Fitting a nanobody to a Filifactor DUF1934 protein

How can one binder cover oily side chains while satisfying the acids and amides beside them? That is the problem at this site on a DUF1934 domain-containing protein from Filifactor. Burying nonpolar surface is generally favorable, but a polar group stripped of water needs a new partner.

Target sequence: MQDALIKIKTTQFLSNQKEPEVMEFVTQGKAVCKKNSVYLEYKESELSGLQGTTTILKFVDSGEIKLKRFGNQTSDMVFAKGKRFKTKYRTEYGTMSMEILTKDISVDILENPFDVRAVIQYDISVKDFFEGRNEMIIQAKKI

Starting nanobody (VHH) sequence: DVQLVESGGGLVQPGGSLRLSCAASESSFSLQSFAWYRQGPGEQRELVAVINTGGKIYYADSVKGRFTISRDNAKNMVYLLMSNLRPEDTAVYYCNRFLREPWGQGTQVTVSS

A model of the two together, with the target as the first chain:
């Protein structure tokens, strides 16, 4: 496990607004390279709205990206090009269905020097209440 | 940019009522879903209610039948009428566009005998 400088940029495009919203931050996290996968672990920033949450990103050789969040918020997401992932948006007192459609993924990983760049384009919807197109750019470099 | 100002909180006895207000300076107010959230001491912020552009509403099970969310598109206002309040409703209440940032300061509701 090695220290990495991790930059996350999320751009959210909403059909009912002209201007996208951008959330961007840089943090020090951990990186692990395994035989068939690369893991990034970092603490979320208040700028992302997920303060008190730790995120793990797993880049699998199949081209999937798995995202897991722990702490103040918990979630589990799978991004796979052209695939729809259905998950629950839980509240303390009820649930709403959330759907994620992955439009595209590009991942470039170099091991020496360690350099990760990934772009995920996906749609999020909650029936009747929310629709948004998102782009997440993930960059990690060895410190 | 959006600014959200919550008001109407206070101290109330169990069984009491409060009406929260949210003033939103947002040019596309009528085109977005709005939500009330709350955060109790040491707890995660949780969804209380959502109202969409057409007036369709979702309530968390814990408040269904006691709370009423409403909106006034002419005034750019969102409301939460809270009735039959319980100690467990004690929290800072926030309004926001559903699933959006940023957050306002919130308004404190304290239910205590």
């Amino acid at each position: 496990m090695q220290d990495a400088l991790i930059k996350i940029k999320t751009t959210q495009f909403l059909s009912n607004q002209k201007e996208p919203e951008v959330m961007e931050f840089v943090t020090q996290g951990k990186a692990v390279c395994k035989k068939n996968s690369v893991y990034l672990e970092y603490k979320e920033s208040e700028l992302s709205g997920l303060q008190g949450t730790t995120t793990i990103l797993k880049f699998v050789d199949s081209g999937e990206i798995k995202l897991k969040r722990f702490g103040n918020q918990t979630s589990d997401m799978v991004f796979a090009k052209g695939k729809r992932f259905k998950t629950k948006y839980r509240t303390e007192y009820g649930t709403m269905s959330m759907e994620i459609l992955t439009k595209d993924i590009s991942v470039d990983i170099l091991e020496n020097p360690f350099d990760v760049r990934a772009v995920i384009q996906y749609d999020i919807s909650v029936k009747d209440f929310f629709e948004g197109r998102n782009e997440m750019i993930i960059q990690a470099k060895k410190i | 940019d959006v600014q959200l100002v919550e008001s109407g909180g206070g101290l109330v006895q169990p069984g009491g009522s409060l009406r929260l207000s949210c003033a939103a300076s947002e040019s596309s107010f009528s085109l977005q879903s709005f939500a009330w959230y709350r955060q109790g001491p040491g707890e995660q912020r949780e969804l209380v209610a959502v109202i969409n552009t057409g007036g369709k509403i979702y309530y968390a099970d814990s408040v269904k039948g006691r709370f009423t969310i409403s909106r006034d598109n002419a005034k750019n206002m969102v409301y939460l009428l809270m009735s039959n309040l319980r100690p467990e409703d004690t929290a800072v209440y926030y309004c926001n566009r559903f699933l959006r940032e940023p957050w306002g300061q919130g308004t404190q509701v304290t239910v205590s005998s």

All structures and binding changes here are computed predictions, not laboratory observations. Numbering runs sequentially along each chain and follows no antibody scheme. Swaps are always in the binder, and target residues are labelled as such. Each round starts from the working design, the best so far.

1. The first round swaps N to Y at position 52, Y to H at position 58 and R to L at position 100. N52 and Y58 lie against target F129 and hydrogen-bond to the target's D128 backbone and T91, respectively. R100 touches target Q12, L14 and F130 and forms a salt bridge with target E21. Is this variant predicted to be a stronger binder than the start? Result: No, far weaker. It has no reliable bound structure, so lost polar pairings are only a possible explanation.

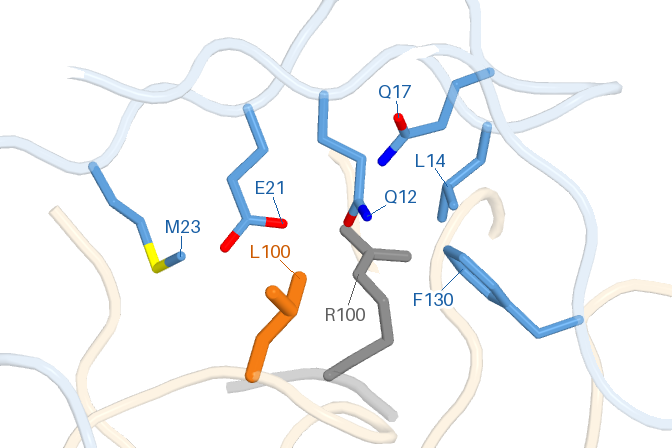
R to L at position 100, with the old side chain gray, the new one orange and target residues, including Q12, E21 and F130, blue. Dashes in these pictures mark polar contacts in a single prediction; only those that persist from model to model count as bonds in the text.

2. This round swaps L to H at position 31, K to T at position 56 and F to V at position 98. L31 touches target N16, K56 pairs with target D128, and F98 nestles among target Y89, M96, V126, F129 and F130. Does the variant represent a predicted improvement in binding? Result: No, a large regression. Its placement is uncertain, but shrinking F98 may leave a hydrophobic gap, and threonine cannot replace the charge of K56.

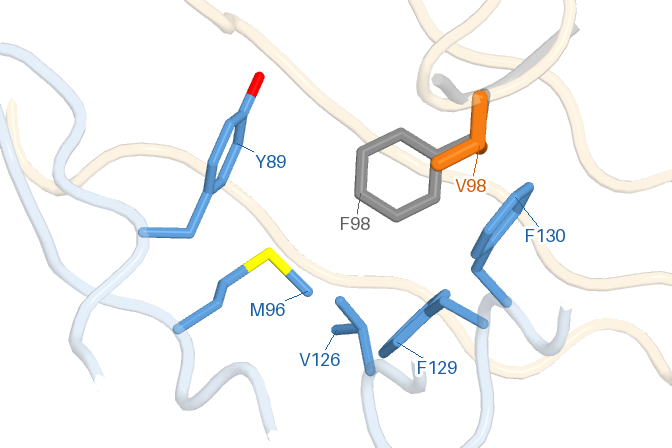
F to V at position 98, with target Y89, M96, V126, F129 and F130.

3. Suppose K to R at position 56 and R to G at position 97 are present, replacing residues that form salt bridges with target D128 and E21, respectively. Is the nanobody expected to become a poorer binder? Result: Yes, a much poorer one, with no dependable complex. Since position 56 stays positive, losing R97 is the likelier cause, though neither swap is tested alone.

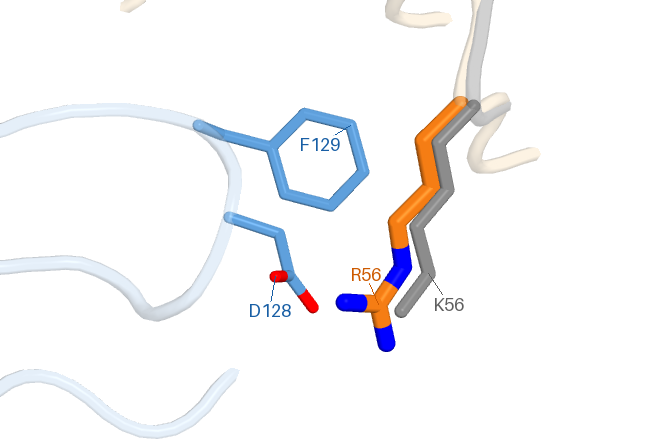
K to R at position 56, with target D128 and F129.

4. Next come S to A at position 33, N to D at position 52 and R to Y at position 100. S33 and N52 hydrogen-bond to the target backbone at F129 and D128, while R100 pairs with target E21. Is the variant predicted to bind less well than the working design? Result: Yes, far less well. No trustworthy contacts emerge, but alanine lacks the bonding hydroxyl, and aspartate may repel target D128.

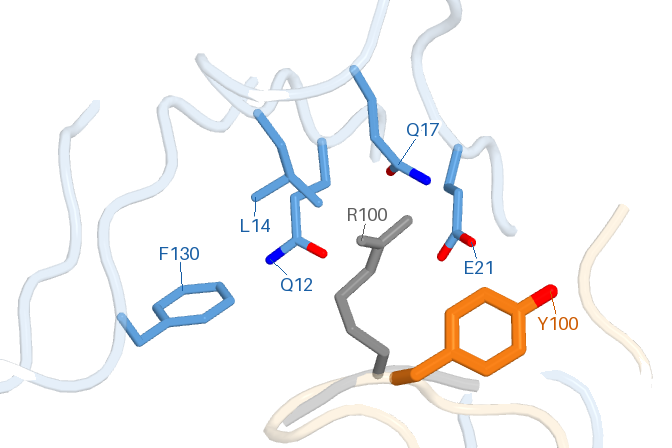
R to Y at position 100, with target Q12, L14, E21 and F130.

5. The swaps are L to T at position 31 and Y to R at position 59. L31, in the CDR1 loop, rests on target N16 and bonds to it through the binder backbone; Y59, in CDR2, has no lasting contact. Where does predicted binding land relative to the working design? Result: Above it, and both swaps carry forward. T31 keeps the old contacts and adds a hydrogen bond to target N16, plausibly because a hydroxyl suits an amide better than a hydrocarbon does. R59 finds no steady partner, and its share of the gain is unknown.

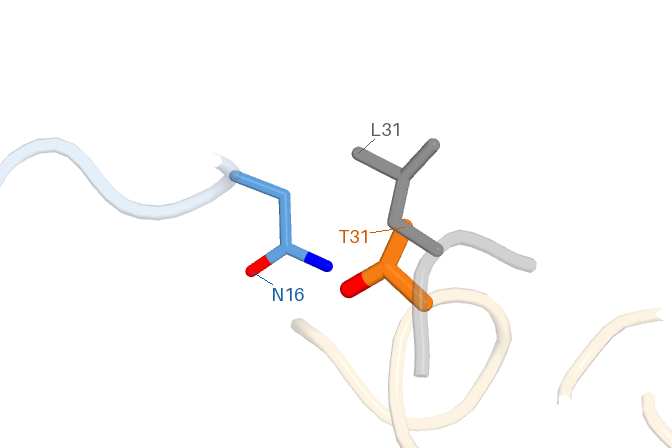
L to T at position 31, with target N16.

6. Consider S to N at position 28, S to Y at position 33 and N to V at position 52. S28 hydrogen-bonds to target Q17, while S33 and N52 hold the target backbone and flank its F129. With only these differences, does predicted binding remain the same? Result: No, it falls sharply, and no convincing complex forms in the model. Tyrosine may crowd the space serine fits, and valine's side chain cannot hydrogen-bond.

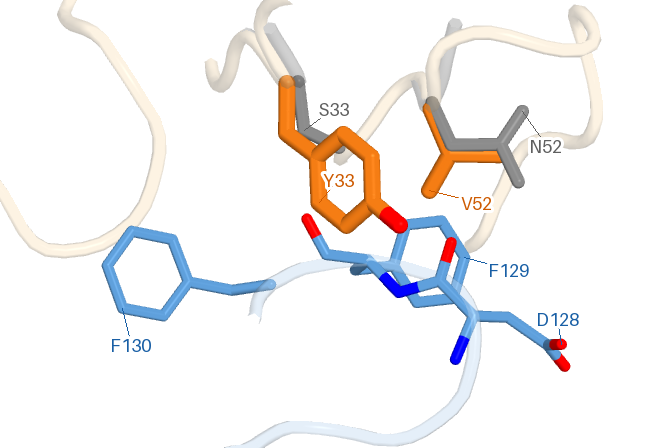
S to Y at position 33 and N to V at position 52, with target D128, F129 and F130.

7. This round swaps Q to T at position 32, T to G at position 53 and Y to V at position 58. Q32 grazes target L14 and Q17, and T53 has no steady partner. Y58 hydrogen-bonds to target T91 and covers target T91, M96 and F129. Is the variant a stronger binder in the model? Result: Yes, stronger, and it becomes the working design. V58 keeps that packing without the hydrogen bond, T32 brushes target N16, and G53 stays unengaged. R59 now meets target E92 backbone to backbone and K56 reaches target F129, although some packing disappears, including D61 on target Y93. The smaller valine may let CDR2 settle closer, but the swaps share the credit.

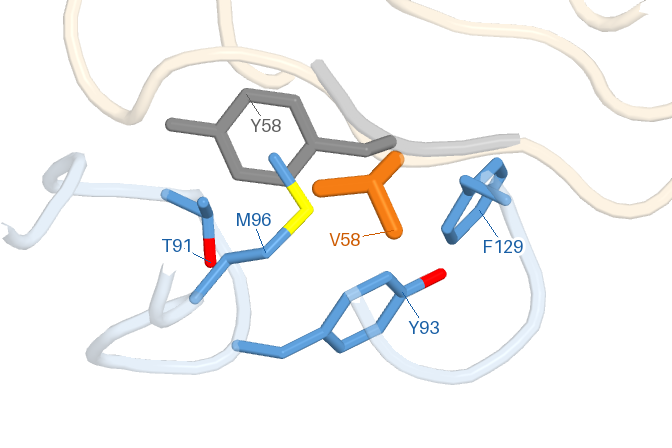
Y to V at position 58, with target T91, Y93, M96 and F129.

8. The sole swap is V to H at position 50, where the CDR2 valine presses against target M96 and F129. Does it improve predicted binding? Result: No, it is a large regression, leaving no credible bound arrangement. A bigger, polar ring probably fits poorly against these nonpolar neighbors.

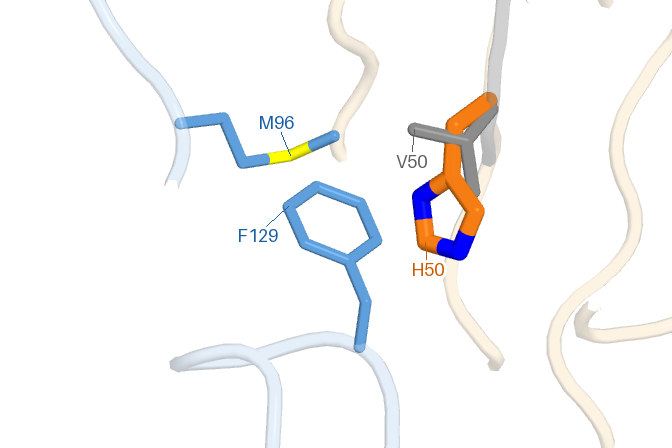
V to H at position 50, with target M96 and F129.

9. Suppose the binder carries E to D at position 26, R to L at position 97 and F to Y at position 98. E26 sits near the like-charged target E21, R97 pairs with that same acid, and F98 contacts target V126, F129 and F130. Is it predicted to become a poorer binder? Result: Yes, far poorer. The new contacts are uncertain, but leucine cannot keep the salt bridge, and tyrosine may bury an unsatisfied hydroxyl.

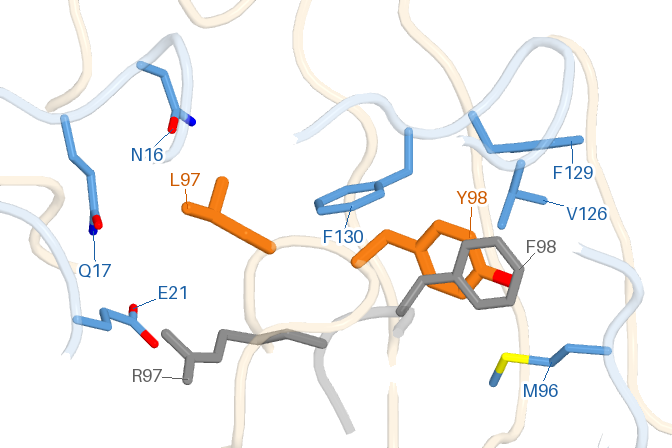
F to Y at position 98 and R to L at position 97, with target E21, V126, F129 and F130.

10. Take S to A at position 28, V to I at position 58 and R to P at position 97. S28 skims target N16 and Q17, V58 covers target T91, M96 and F129, and R97 pairs with target E21. Is the variant expected to bind less well? Result: Yes, much less well, with no reliable placement. Proline removes the charge and may distort the base of CDR3, so this says little about isoleucine at 58.

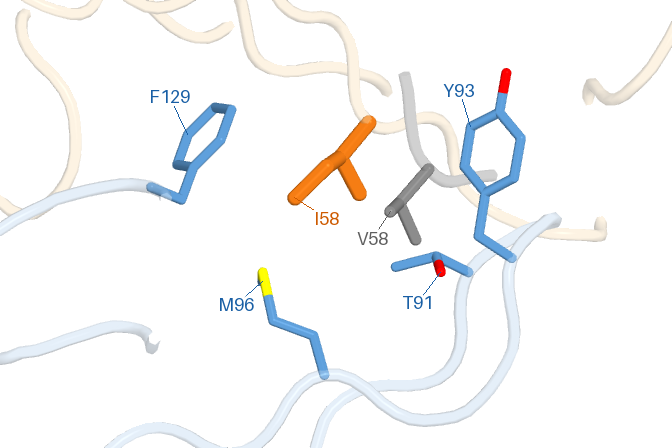
V to I at position 58, with target T91, Y93, M96 and F129.

11. Here the swaps are I to Y at position 51 and P to S at position 102. I51 only brushes target F129, and P102 has no persistent contact. Where does the variant land in predicted binding? Result: Far below the working design, without a dependable complex. The contacts do not explain this; the old residues may support the binder's own loop shapes.

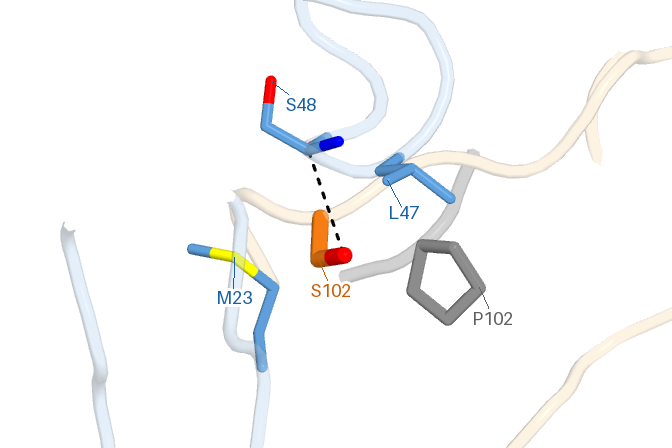
P to S at position 102, with target M23, L47 and S48.

12. This round swaps I to F at position 57 and R to D at position 59. I57 grazes target Y93 and F129, while R59 holds target E92 by a backbone hydrogen bond and a salt bridge. If nothing else differs, does computed binding remain the same? Result: No, it decreases. D59 loses target E92 and merely skims target T91 and Y93, F57 hardly reaches target F129, and K56 slips off that ring. Repulsion between the two acids is a likely contributor.

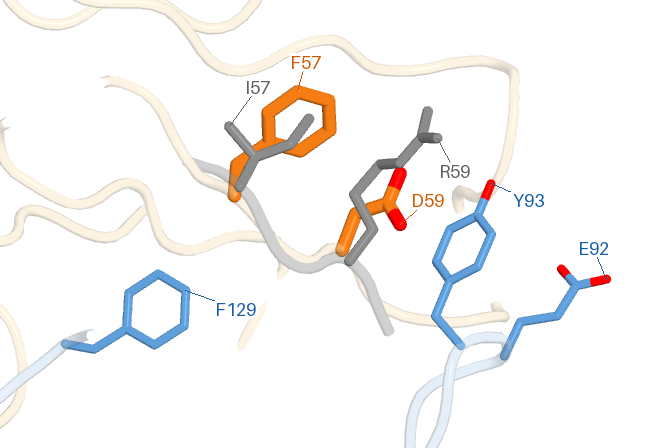
R to D at position 59 and I to F at position 57, with target E92, Y93 and F129.

13. Consider G to K at position 54, L to P at position 99 and R to Q at position 100. G54 has no steady partner. In CDR3, L99 lies on target M98 and F130, while R100 bonds to target Q12, Q17 and E21 and leans on target L14 and F130. Is the variant predicted to be a stronger binder? Result: Yes, stronger, and all three swaps are kept. K54 remains unengaged, P99 preserves the leucine's contacts, and Q100 touches target Q12 and F130 and hydrogen-bonds to target N134. R97 and the E101 backbone gain bonds to target Q12, and F98 trades target F130 for target Y89. Proline may stiffen the loop while glutamine suits the nearby amides, though their effects are not separated.

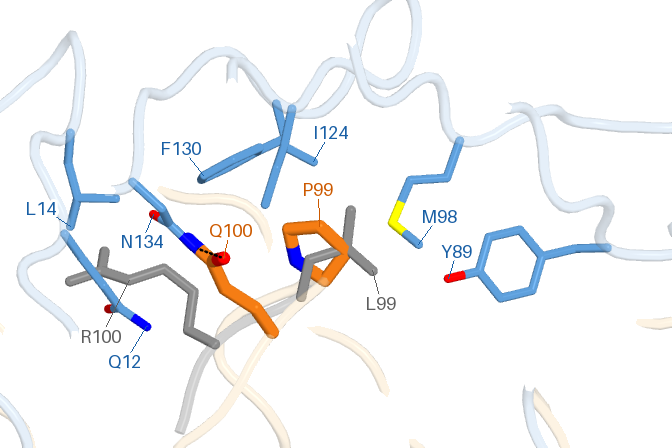
R to Q at position 100 and L to P at position 99, with target Q12, M98, F130 and N134.

14. The swaps are S to G at position 33 and F to L at position 98. S33 bonds to the backbone of target F129, and F98 sits against target Y89, V126 and F129. Is this an improvement in modelled binding? Result: No, a severe regression, with no trustworthy structure. Removing both a hydroxyl and an aromatic ring probably loosens the hold around target F129.

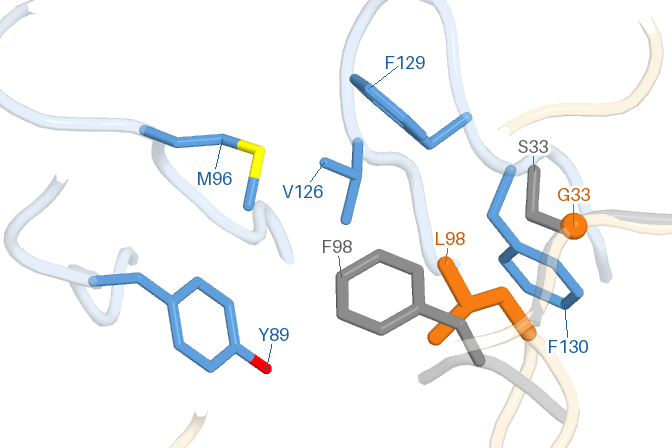
F to L at position 98 and S to G at position 33, with target Y89, V126 and F129.

15. Suppose T to A at position 32 and R to K at position 59 are present. In the working design, T32 hydrogen-bonds to target N16 and R59 pairs with target E92. Is a poorer binder predicted? Result: Yes, a much poorer one. A32 only grazes target L14 and Q17, and K59 keeps the backbone bond and packing but loses the salt bridge. E26, S28 and T31 lose hydrogen bonds to target N16 or Q17. New bonds, from T31 to target Q17 and from the framework to target Q73, apparently fail to compensate.

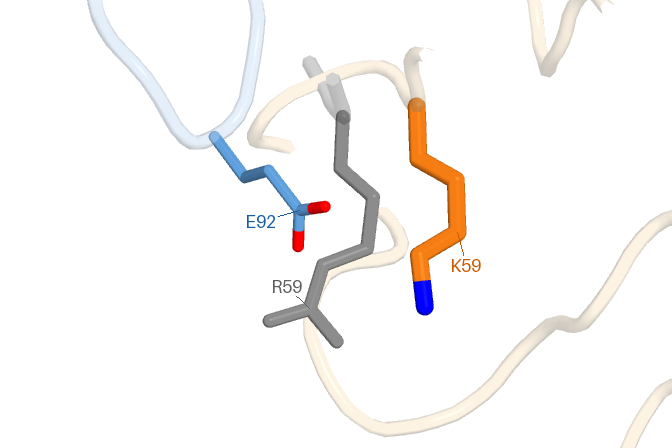
R to K at position 59, with target E92.

16. The only swap is P to F at position 99, where proline rests on target M98 and F130. Does the variant bind less well in the model? Result: Yes, far less well, and it cannot be placed with confidence. Since both leucine and proline fit here, the phenyl ring is probably too bulky.

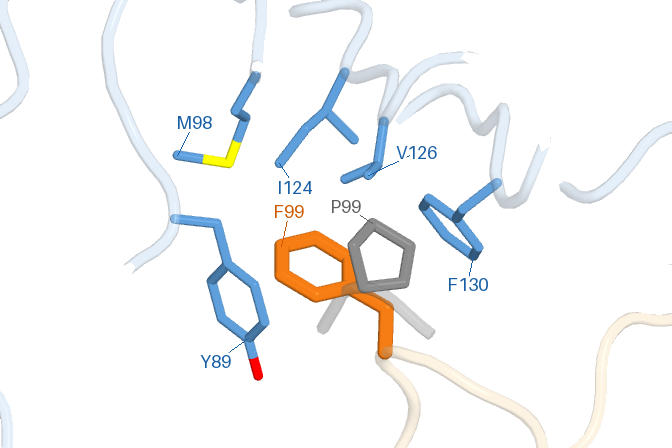
P to F at position 99, with target Y89, M98, V126 and F130.

17. This round swaps I to T at position 57, a CDR2 residue that just brushes target Y93. Where does predicted binding land relative to the working design? Result: Above it, and the swap is kept. T57 only skims target Y93 and F129, so local contacts do not explain the gain. Elsewhere, Q39 and R45 bond to target Q73, E101 meets target L50, and E26 leaves the like-charged target E21, while R97 loses target Q12 and Q100 loses target F130. A shift in how the whole binder sits may be responsible.

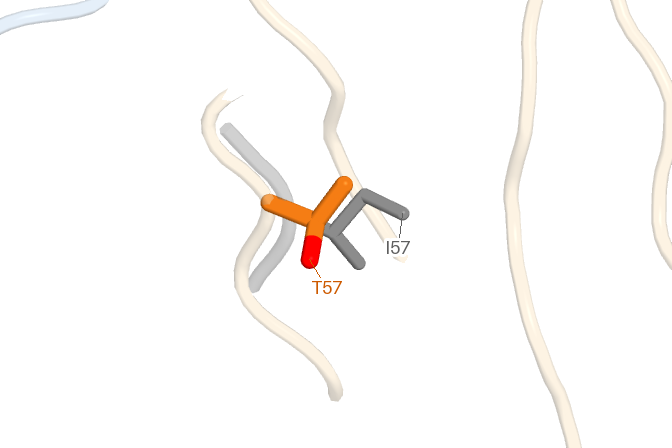
I to T at position 57, with no target residue near enough to draw.

The best design overall combines the swaps of rounds 5, 7, 13 and 17. Its interface is modelled with confidence, and it is predicted to bind far better than the start.

Final sequence: DVQLVESGGGLVQPGGSLRLSCAASESSFSTTSFAWYRQGPGEQRELVAVINGKGKTVRADSVKGRFTISRDNAKNMVYLLMSNLRPEDTAVYYCNRFPQEPWGQGTQVTVSS

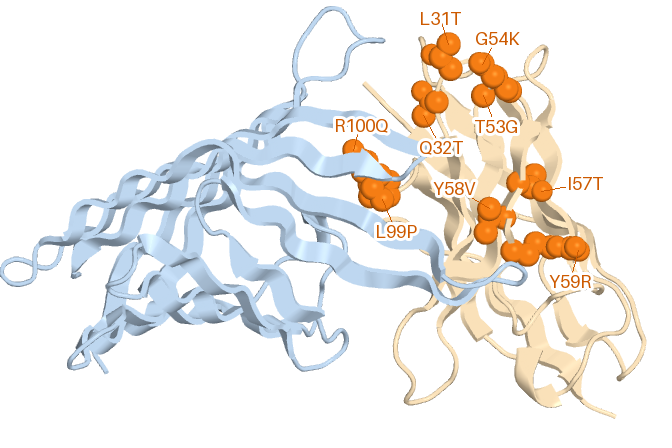
The final complex, with the target pale blue, the binder pale orange and side chains that differ from the start as orange spheres.

The predictions favor a close nonpolar fit around target F129 and its neighbors Y89, M96, M98, V126 and F130. The binder supplies this with compact valines at 50 and 58, phenylalanine at 98 and proline at 99. Beside them, small polar S33 and N52 hydrogen-bond to the target backbone.

Around that patch, the predictions favor positive K56, R59 and R97 opposite target D128, E92 and E21, respectively. Threonines at 31 and 32 suit target N16, glutamine at 100 suits target Q12, and threonine is preferred to isoleucine at 57. Framework residues Q39, Q44 and R45 extend the interface to target Q73.

The clearest things to avoid are bulky rings at 50 and 99, each tested alone. Combined swaps also argue, less directly, against replacing S33, N52, R97 or F98, removing the hydroxyl at 32, or placing an acid at 59.